# Redesigning a minibinder against an OmpA family protein

Target, a bacterial OmpA family protein: MRDSDGDKILDPDDKCVDKPENRNGFEDTDGCPDELPAAVTRFTGVIKGIYFDLGKATIKPTSKKTMDGTVKVLKDFPDLRVEIVGHTDNTGSREVNVDLSRRRAESVRDYLVGAGISPERLQTRGAGPDEPIADNTTSKGRAINRRIEYKLLTE

Starting binder, 64 residues: MRERFEKILKKSKTKEEAEAALGFALNYLSEEIDEEDKSEEAFKRGDENKKLAKELLNEWAAEQ

Folding the sequences together gives this model.
Amino acid sequence: MRDSDGDKILDPDDKCVDKPENRNGFEDTDGCPDELPAAVTRFTGVIKGIYFDLGKATIKPTSKKTMDGTVKVLKDFPDLRVEIVGHTDNTGSREVNVDLSRRRAESVRDYLVGAGISPERLQTRGAGPDEPIADNTTSKGRAINRRIEYKLLTE
Amino acid sequence: MRERFEKILKKSKTKEEAEAALGFALNYLSEEIDEEDKSEEAFKRGDENKKLAKELLNEWAAEQ
């Protein structure tokens, strides 16, 4: 692609209003960043397949397939910048859960850095129980809330 | 499961300690369920465990 960015007549990058301001790391395509490759859209949001040792931040080896998939997407799309957010359900102490979820997000980050992803591309946050997406009054809902999310960072 | 929670409560001196210790135990049990098939029976067991822990905490607190 010549300018890759693709368009013949190039609207300046500001055309997507500067507003799309690289929400997905694809800005270089000339400012219409809303069309994400399927691999990127499936990469973001709730990530299935990352497991930790019980009560710890150690990533279980059974997570390798998912972690390798994350590495591949980040290498295939080198402009992506990602926030890794750990979440818990609402059981137990909030302070403990915020700390555990933060350490789990940091373990995921450390894995990715060890696989060659630049640390500047990665941020971490422990949300603890504060951002539920399911009903914490049921065991099934709590299981859904215990999760890792990847969120695309904007500028 | 009752006996497991009761042992935890016997080591606790304050309500805050008891809540924290039961919370940790419930999180541990929940993560065990996450490693299983996530069947409806596993989720029902998780609901029952949380209910039991709450009942035992209330009984323990009334005895302090």

The target site combines loop residues, including Leu54, Gly55, Lys60, Asp89, Thr91, Gly92 and Arg146, with helical residues, including Asn97, Leu100, Arg104, Ser139, Lys140, Arg142 and Ala143. All structures and effects on binding described here are computed, not measured. The starting binder, which has no reliably predicted position on the target, serves as the first lead.

## Mutant 1

Changing binder Asn27 to Thr, Asp34 to Trp and Glu35 to Trp is predicted to be damaging. Helix 2 trades acids for bulky aromatic rings, but no dependable binding mode emerges.

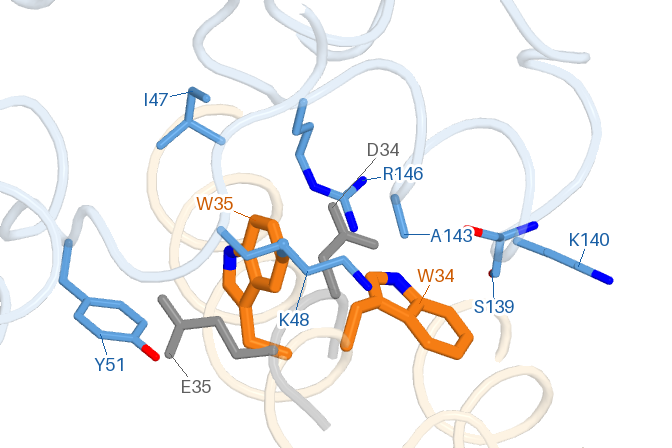
Asp34 to Trp and Glu35 to Trp near target Tyr51 and Arg146, with the old binder overlaid on the new pose (old side chains gray, new orange, target blue). These views use one predicted model apiece and draw its polar contacts as dashes; the discussion ignores those that don't recur across predictions.

## Mutant 2

Leu26 to Val, Glu31 to Ala and Asp34 to Tyr together are predicted to destabilize the complex. Binder helix 2 again loses negative charge, though its placement is too uncertain to suggest a cause.

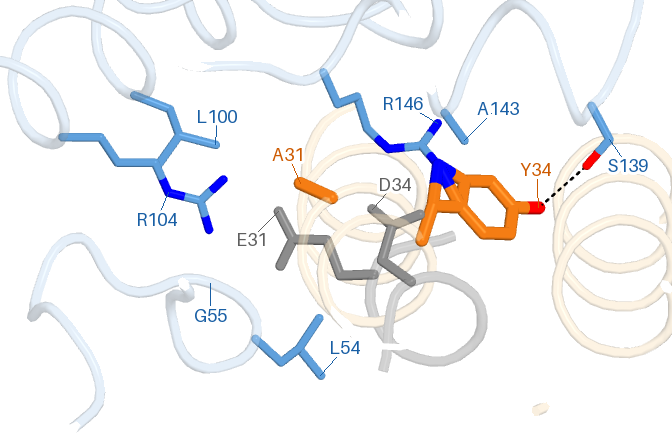
Glu31 to Ala and Asp34 to Tyr, with target Leu54, Arg104 and Arg146.

## Mutant 3

The binder replacements Glu35 to Asp, Glu40 to Phe and Asp47 to Ser are predicted to be damaging. They shorten an acid on helix 2 and remove acids from helix 3, leaving the docking unresolved.

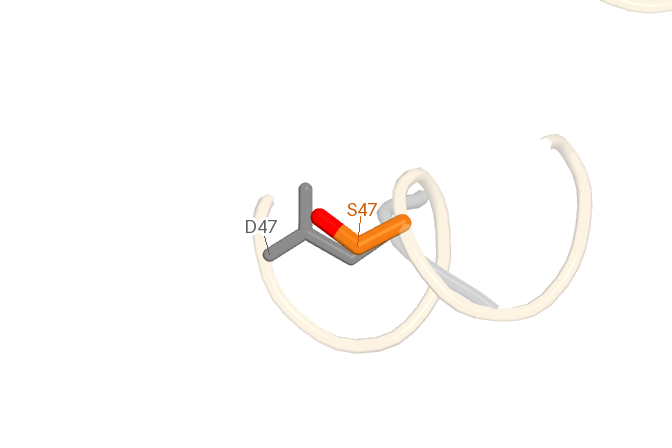
Asp47 to Ser, with the old binder overlaid on the new pose and no target residue near enough to draw.

## Mutant 4

Binder Glu32 to Pro is predicted to destabilize the complex. Proline lacks a backbone amide hydrogen and may disturb helix 2, although there are no trustworthy contacts to compare.

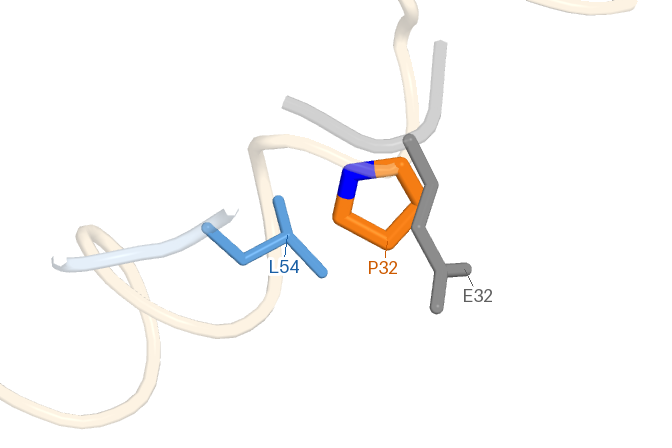
Glu32 to Pro beside target Leu54.

## Mutant 5

Combining Leu26 to Val, Asp34 to Asn and Asp47 to Ser is predicted to be damaging. Binder helices 2 and 3 each lose an acid, and the complex remains too poorly defined to explain the result.

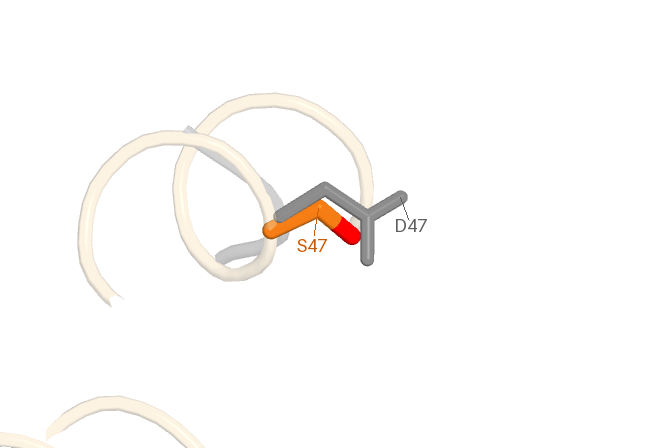
Asp47 to Ser, with the old binder superposed on the new pose and no target residue in range.

## Mutant 6

Ala25 to Leu, Ser30 to Asp and Glu32 to Lys are predicted to be tolerated, with essentially no change. Adding bulk and rearranging charge on binder helix 2 does not settle its placement. The starting design remains the current lead.

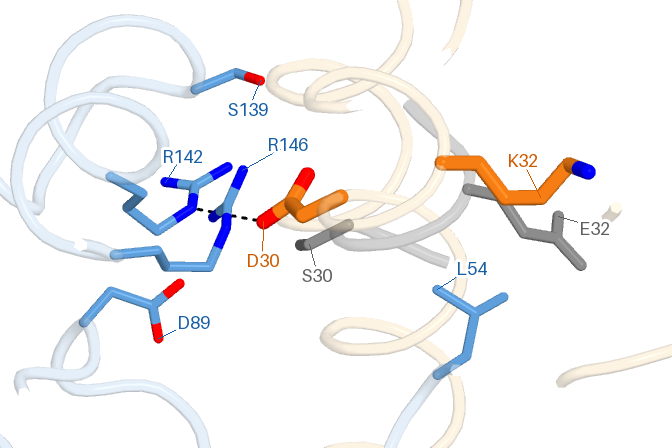
Ser30 to Asp and Glu32 to Lys, with target Leu54, Asp89, Arg142 and Arg146.

## Mutant 7

Lys50 to His, on binder helix 3, is predicted to stabilize the complex greatly. The binder now adopts a well-defined position, with His50 hydrogen bonding to target Thr91 and Arg142 and resting against that arginine. Lysine's positive charge was probably unwelcome beside Arg142, whereas a mostly neutral histidine offers a flat ring and polar atoms. This mutant becomes the current lead.

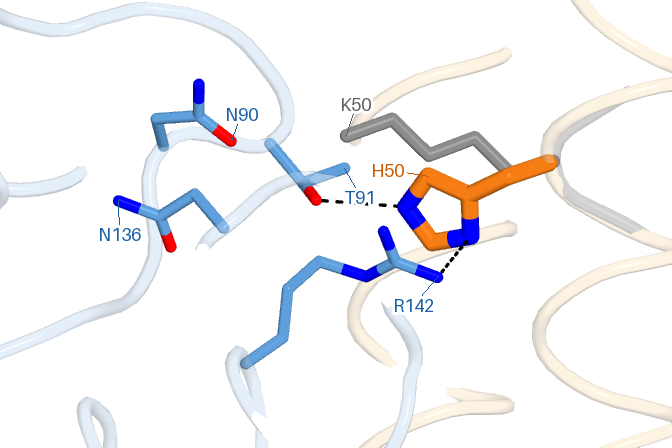
Lys50 to His among target Asn90, Thr91, Asn136 and Arg142.

## Mutant 8

Asn27 to Asp, Glu32 to Asn and Glu35 to Trp are predicted to be severely damaging. In the current lead, binder Asn27 lies against target Thr91, Glu32 grazes Leu54, and Glu35 touches Leu54 and forms a salt bridge with Lys60. The mutant no longer docks reliably. Losing the acid facing Lys60 may contribute, but the replacements cannot be separated.

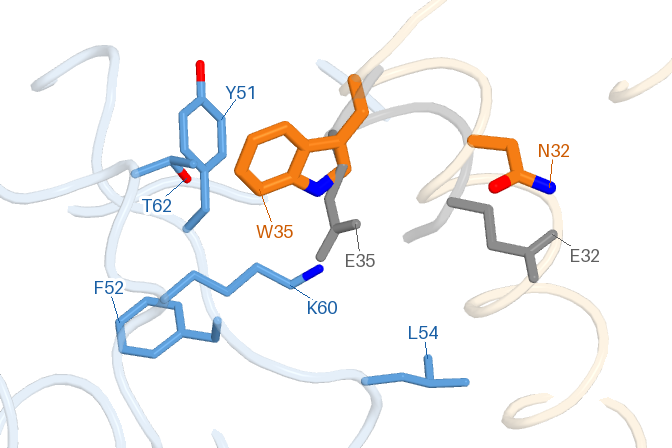
Glu35 to Trp and Glu32 to Asn, with target Tyr51, Leu54 and Lys60.

## Mutant 9

The set Glu31 to Ala, Glu32 to Asp and Glu35 to Asp is predicted to destabilize the complex. Binder position 31 gives up its salt bridge to target Arg104, its hydrogen bond to the Gly55 backbone and its contact with Leu54. Asp32 makes no steady contact, and the binder's Ser30 backbone releases target Arg146.

Binder residue 35 shifts from target Leu54 and Lys60 to Tyr51 and Arg146, while binder Glu36 picks up Tyr51, Lys60 and Thr62. These new pairings apparently fail to repay the losses.

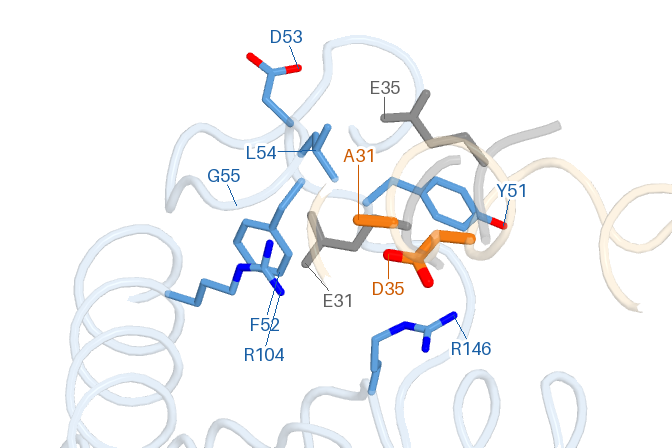
Glu35 to Asp and Glu31 to Ala, with target Tyr51, Gly55, Arg104 and Arg146.

## Mutant 10

Tyr28 to Leu, on binder helix 2, is predicted to be advantageous. Either side chain sits against target Leu54, and binder Glu40 actually loses its salt bridge with target Lys140, so the contacts do not explain the gain. The compact leucine may simply fit Leu54 better. Leu28 joins His50 in the current lead.

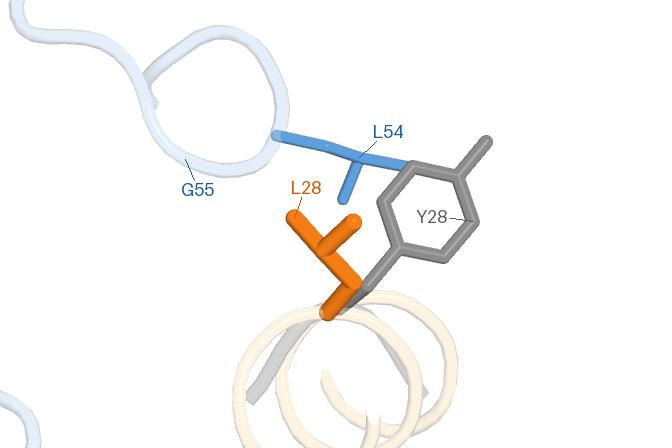
Tyr28 to Leu beside target Leu54 and Gly55.

## Mutant 11

Gly23 to Asn, Asn27 to Arg and Ser30 to Asp are predicted to stabilize the complex. Binder Asn23 settles against target Thr91 and Gly92, which glycine only brushed. Arg27 keeps the hydrogen bond to the Thr91 backbone and reaches farther, bonding to target Asn97 and lying along Leu100. Asp30 retains the backbone hydrogen bond to target Arg146 and adds salt bridges with Arg142 and Arg146, despite the like charge of nearby Asp89.

Elsewhere, binder Glu35 gains packing with target Lys60, and His50 loses its hydrogen bond to Thr91. The gain belongs to the set, and all three replacements enter the current lead.

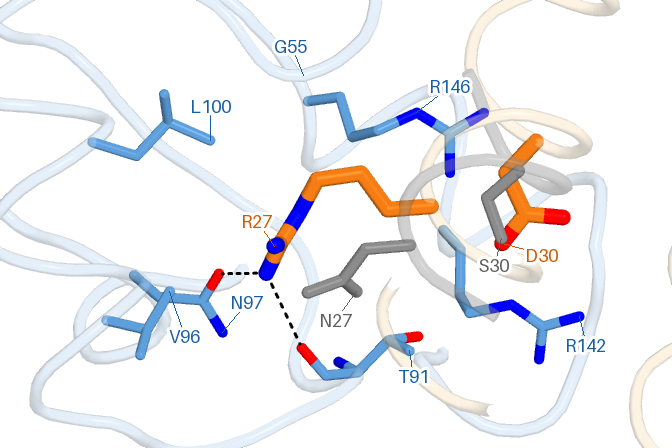
Asn27 to Arg and Ser30 to Asp, with target Thr91, Asn97, Leu100, Arg142 and Arg146.

## Mutant 12

Reverting binder Leu28 to Tyr is predicted to be damaging. Contact with target Leu54 persists, so the cause is not evident, but the preference for leucine seen in mutant 10 holds in this new background.

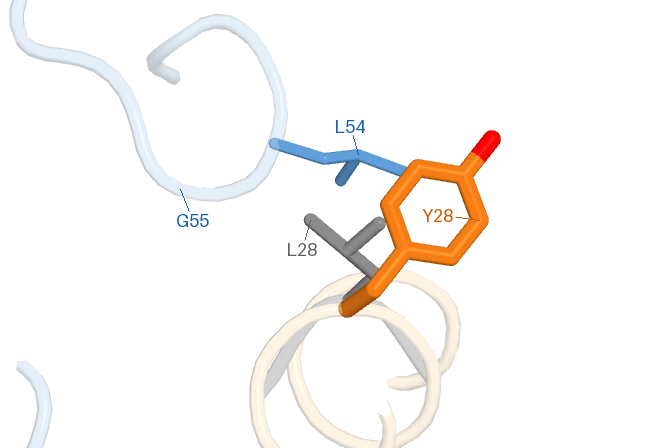
Leu28 to Tyr beside target Leu54 and Gly55.

## Mutant 13

Together, Glu31 to Gln, Ala42 to Ser and Asp47 to Gln are predicted to destabilize the complex sharply. In the current lead, binder Glu31 pairs with target Arg104, while Asp47 pairs with Arg142 and hydrogen bonds to the Ser139 backbone. Binder Ala42 only skims Ser139. Neutral amides cannot form salt bridges, which may be why the mutant's placement becomes uncertain.

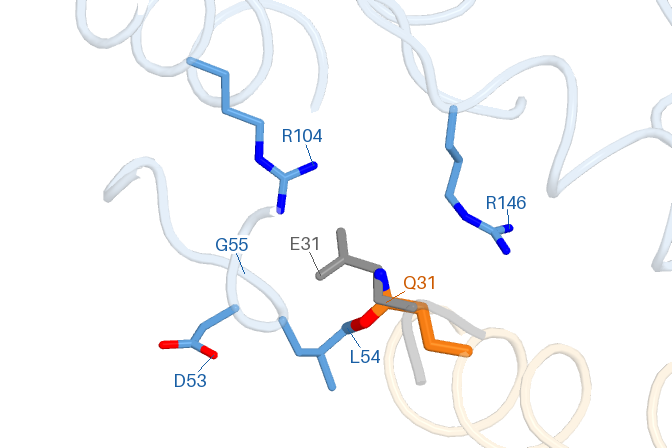
Glu31 to Gln, with target Leu54, Gly55 and Arg104.

## Mutant 14

Leu28 to Asn, Glu31 to Phe and Asp34 to Pro are predicted to be severely damaging. The binder loses a hydrophobic partner for target Leu54 and the acids at 31 and 34 that face Arg104 and Arg146, and no credible binding mode remains. Proline may also distort helix 2.

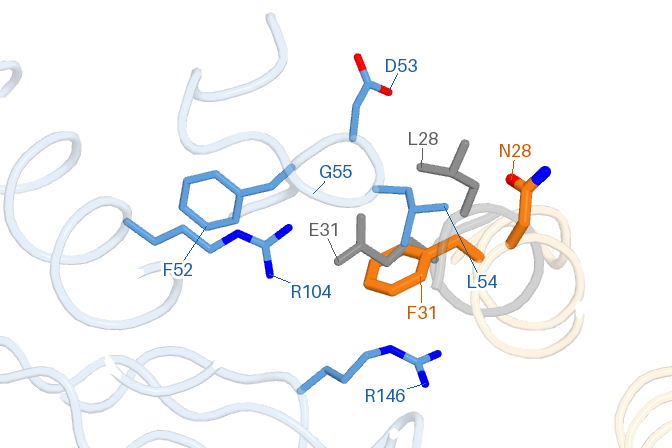
Glu31 to Phe and Leu28 to Asn, with target Leu54, Gly55 and Arg104.

## Mutant 15

Changing Arg27 to Ile, Phe43 to Glu and Asp47 to Tyr is predicted to destabilize the complex greatly. In the current lead, binder Phe43 covers target Ser139, Lys140 and Ala143, a surface that a charged glutamate probably suits less well. The side chains that bond to target Thr91 and Asn97 from position 27 and pair with Arg142 from position 47 are also gone. Docking becomes unreliable, and no single replacement can be blamed.

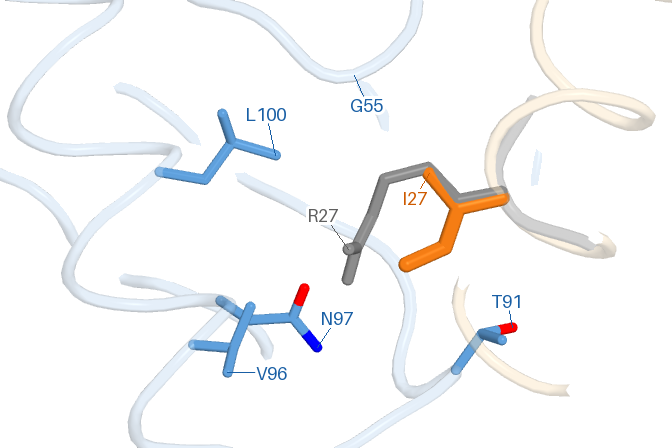
Arg27 to Ile, with the mutant overlaid on the earlier pose near target Thr91, Asn97 and Leu100.

## Mutant 16

Binder Phe43 to Tyr is predicted to be tolerated, with no clear gain or loss. The ring still lies against target Ser139 and Lys140, though no longer Ala143, suggesting that either aromatic can serve. The current lead keeps Phe43.

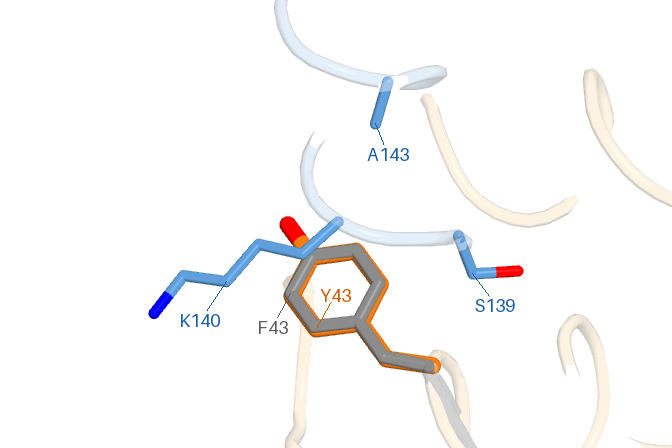
Phe43 to Tyr beside target Ser139, Lys140 and Ala143.

## Mutant 17

Binder Arg27 to Ala is predicted to be damaging. Alanine scarcely reaches target Thr91, forfeiting the hydrogen bonds to its backbone and to Asn97, along with the Leu100 contact. This isolates a contribution from Arg27, probably owed to its length and polar tip.

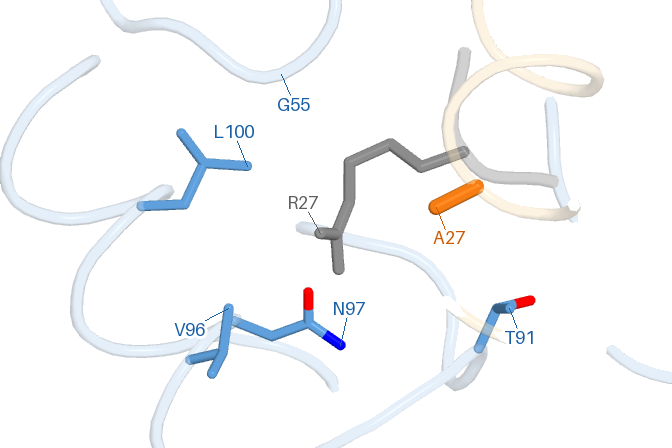
Arg27 to Ala, with target Thr91, Asn97 and Leu100.

## Mutant 18

Asp30 to Glu, Glu31 to Asp and Asp47 to Asn are predicted to destabilize the complex. The binder acids at 30 and 31 keep their salt bridges and add packing with target Arg146 and Leu54, respectively. Binder His50 exchanges packing for a hydrogen bond at target Thr91. Asn47 holds on to target Ser139 but loses the charge pairing with Arg142, a plausible cost that is not tested alone.

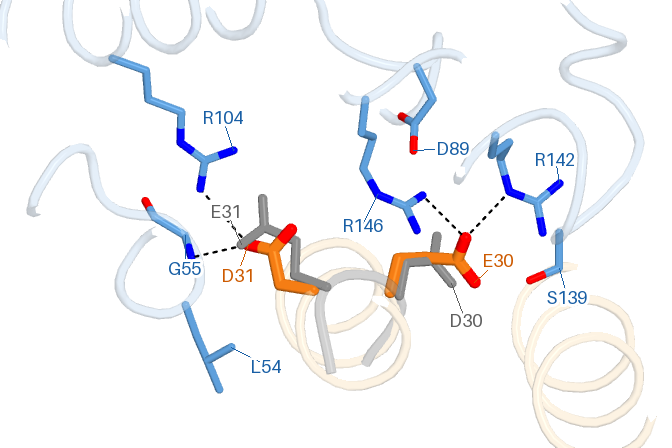
Asp30 to Glu and Glu31 to Asp, with target Asp89, Arg104, Arg142 and Arg146.

## Mutant 19

On its own, binder Glu31 to Asp is predicted to be damaging. Asp31 still engages the target's Gly55 backbone and Arg104, and now touches Leu54. However, binder Asp30 loses its salt bridge to target Arg142 while leaning onto Arg146. The shorter acid may shift helix 2 to reach its partners, which could also contribute to the result of mutant 18.

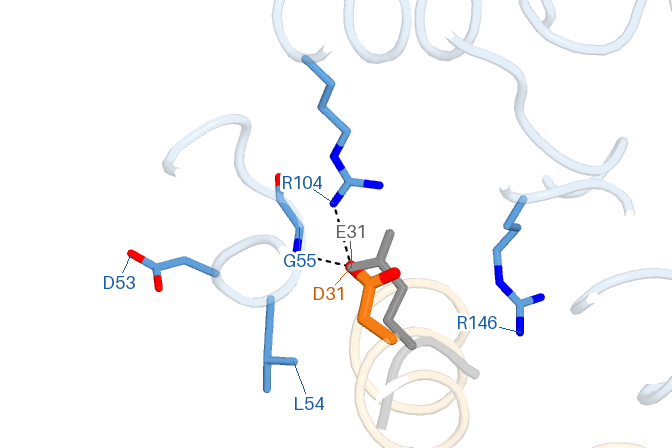
Glu31 to Asp, with target Leu54, Gly55, Arg104 and Arg146.

## The resulting design

The best design overall is mutant 11: MRERFEKILKKSKTKEEAEAALNFALRLLDEEIDEEDKSEEAFKRGDENHKLAKELLNEWAAEQ

It carries Gly23 to Asn, Asn27 to Arg, Tyr28 to Leu, Ser30 to Asp and Lys50 to His. Its interface is confidently modelled, and it is predicted to bind far better than the start.

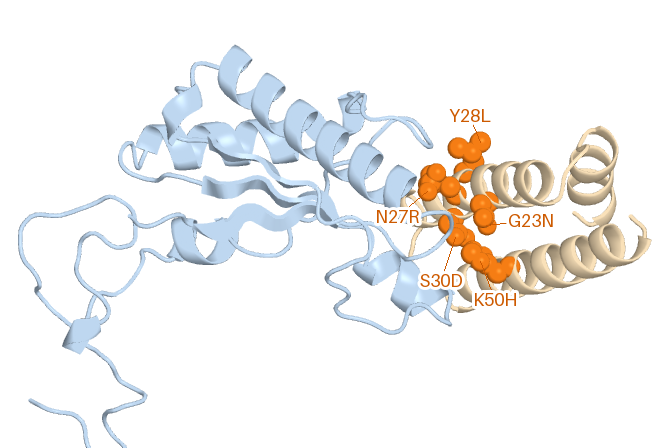
The whole final complex, with the target pale blue, the binder pale orange and side chains that differ from the start as orange spheres.

## What this target wants from a binder

The predictions favor an acidic face across binder helices 2 and 3, matched to the target's basic residues: Asp30 with Arg142 and Arg146, Glu31 with Arg104, Asp34 with Arg146, Glu35 with Lys60, and Asp47 with Arg142. Most of this evidence comes from combined replacements, but position 31 specifically prefers glutamate to aspartate.

Single replacements also favor histidine over lysine at 50, beside target Arg142; arginine over alanine at 27, spanning target Thr91, Asn97 and Leu100; and leucine over tyrosine at 28, against target Leu54. Position 43 accepts phenylalanine or tyrosine. Asn23 adds contact with the target's Thr91 loop, although its own share is unknown.

The predictions argue against a positive charge at 50, short nonpolar side chains at 27, proline in helix 2, and combinations that exchange the interface acids for neutral or bulky residues.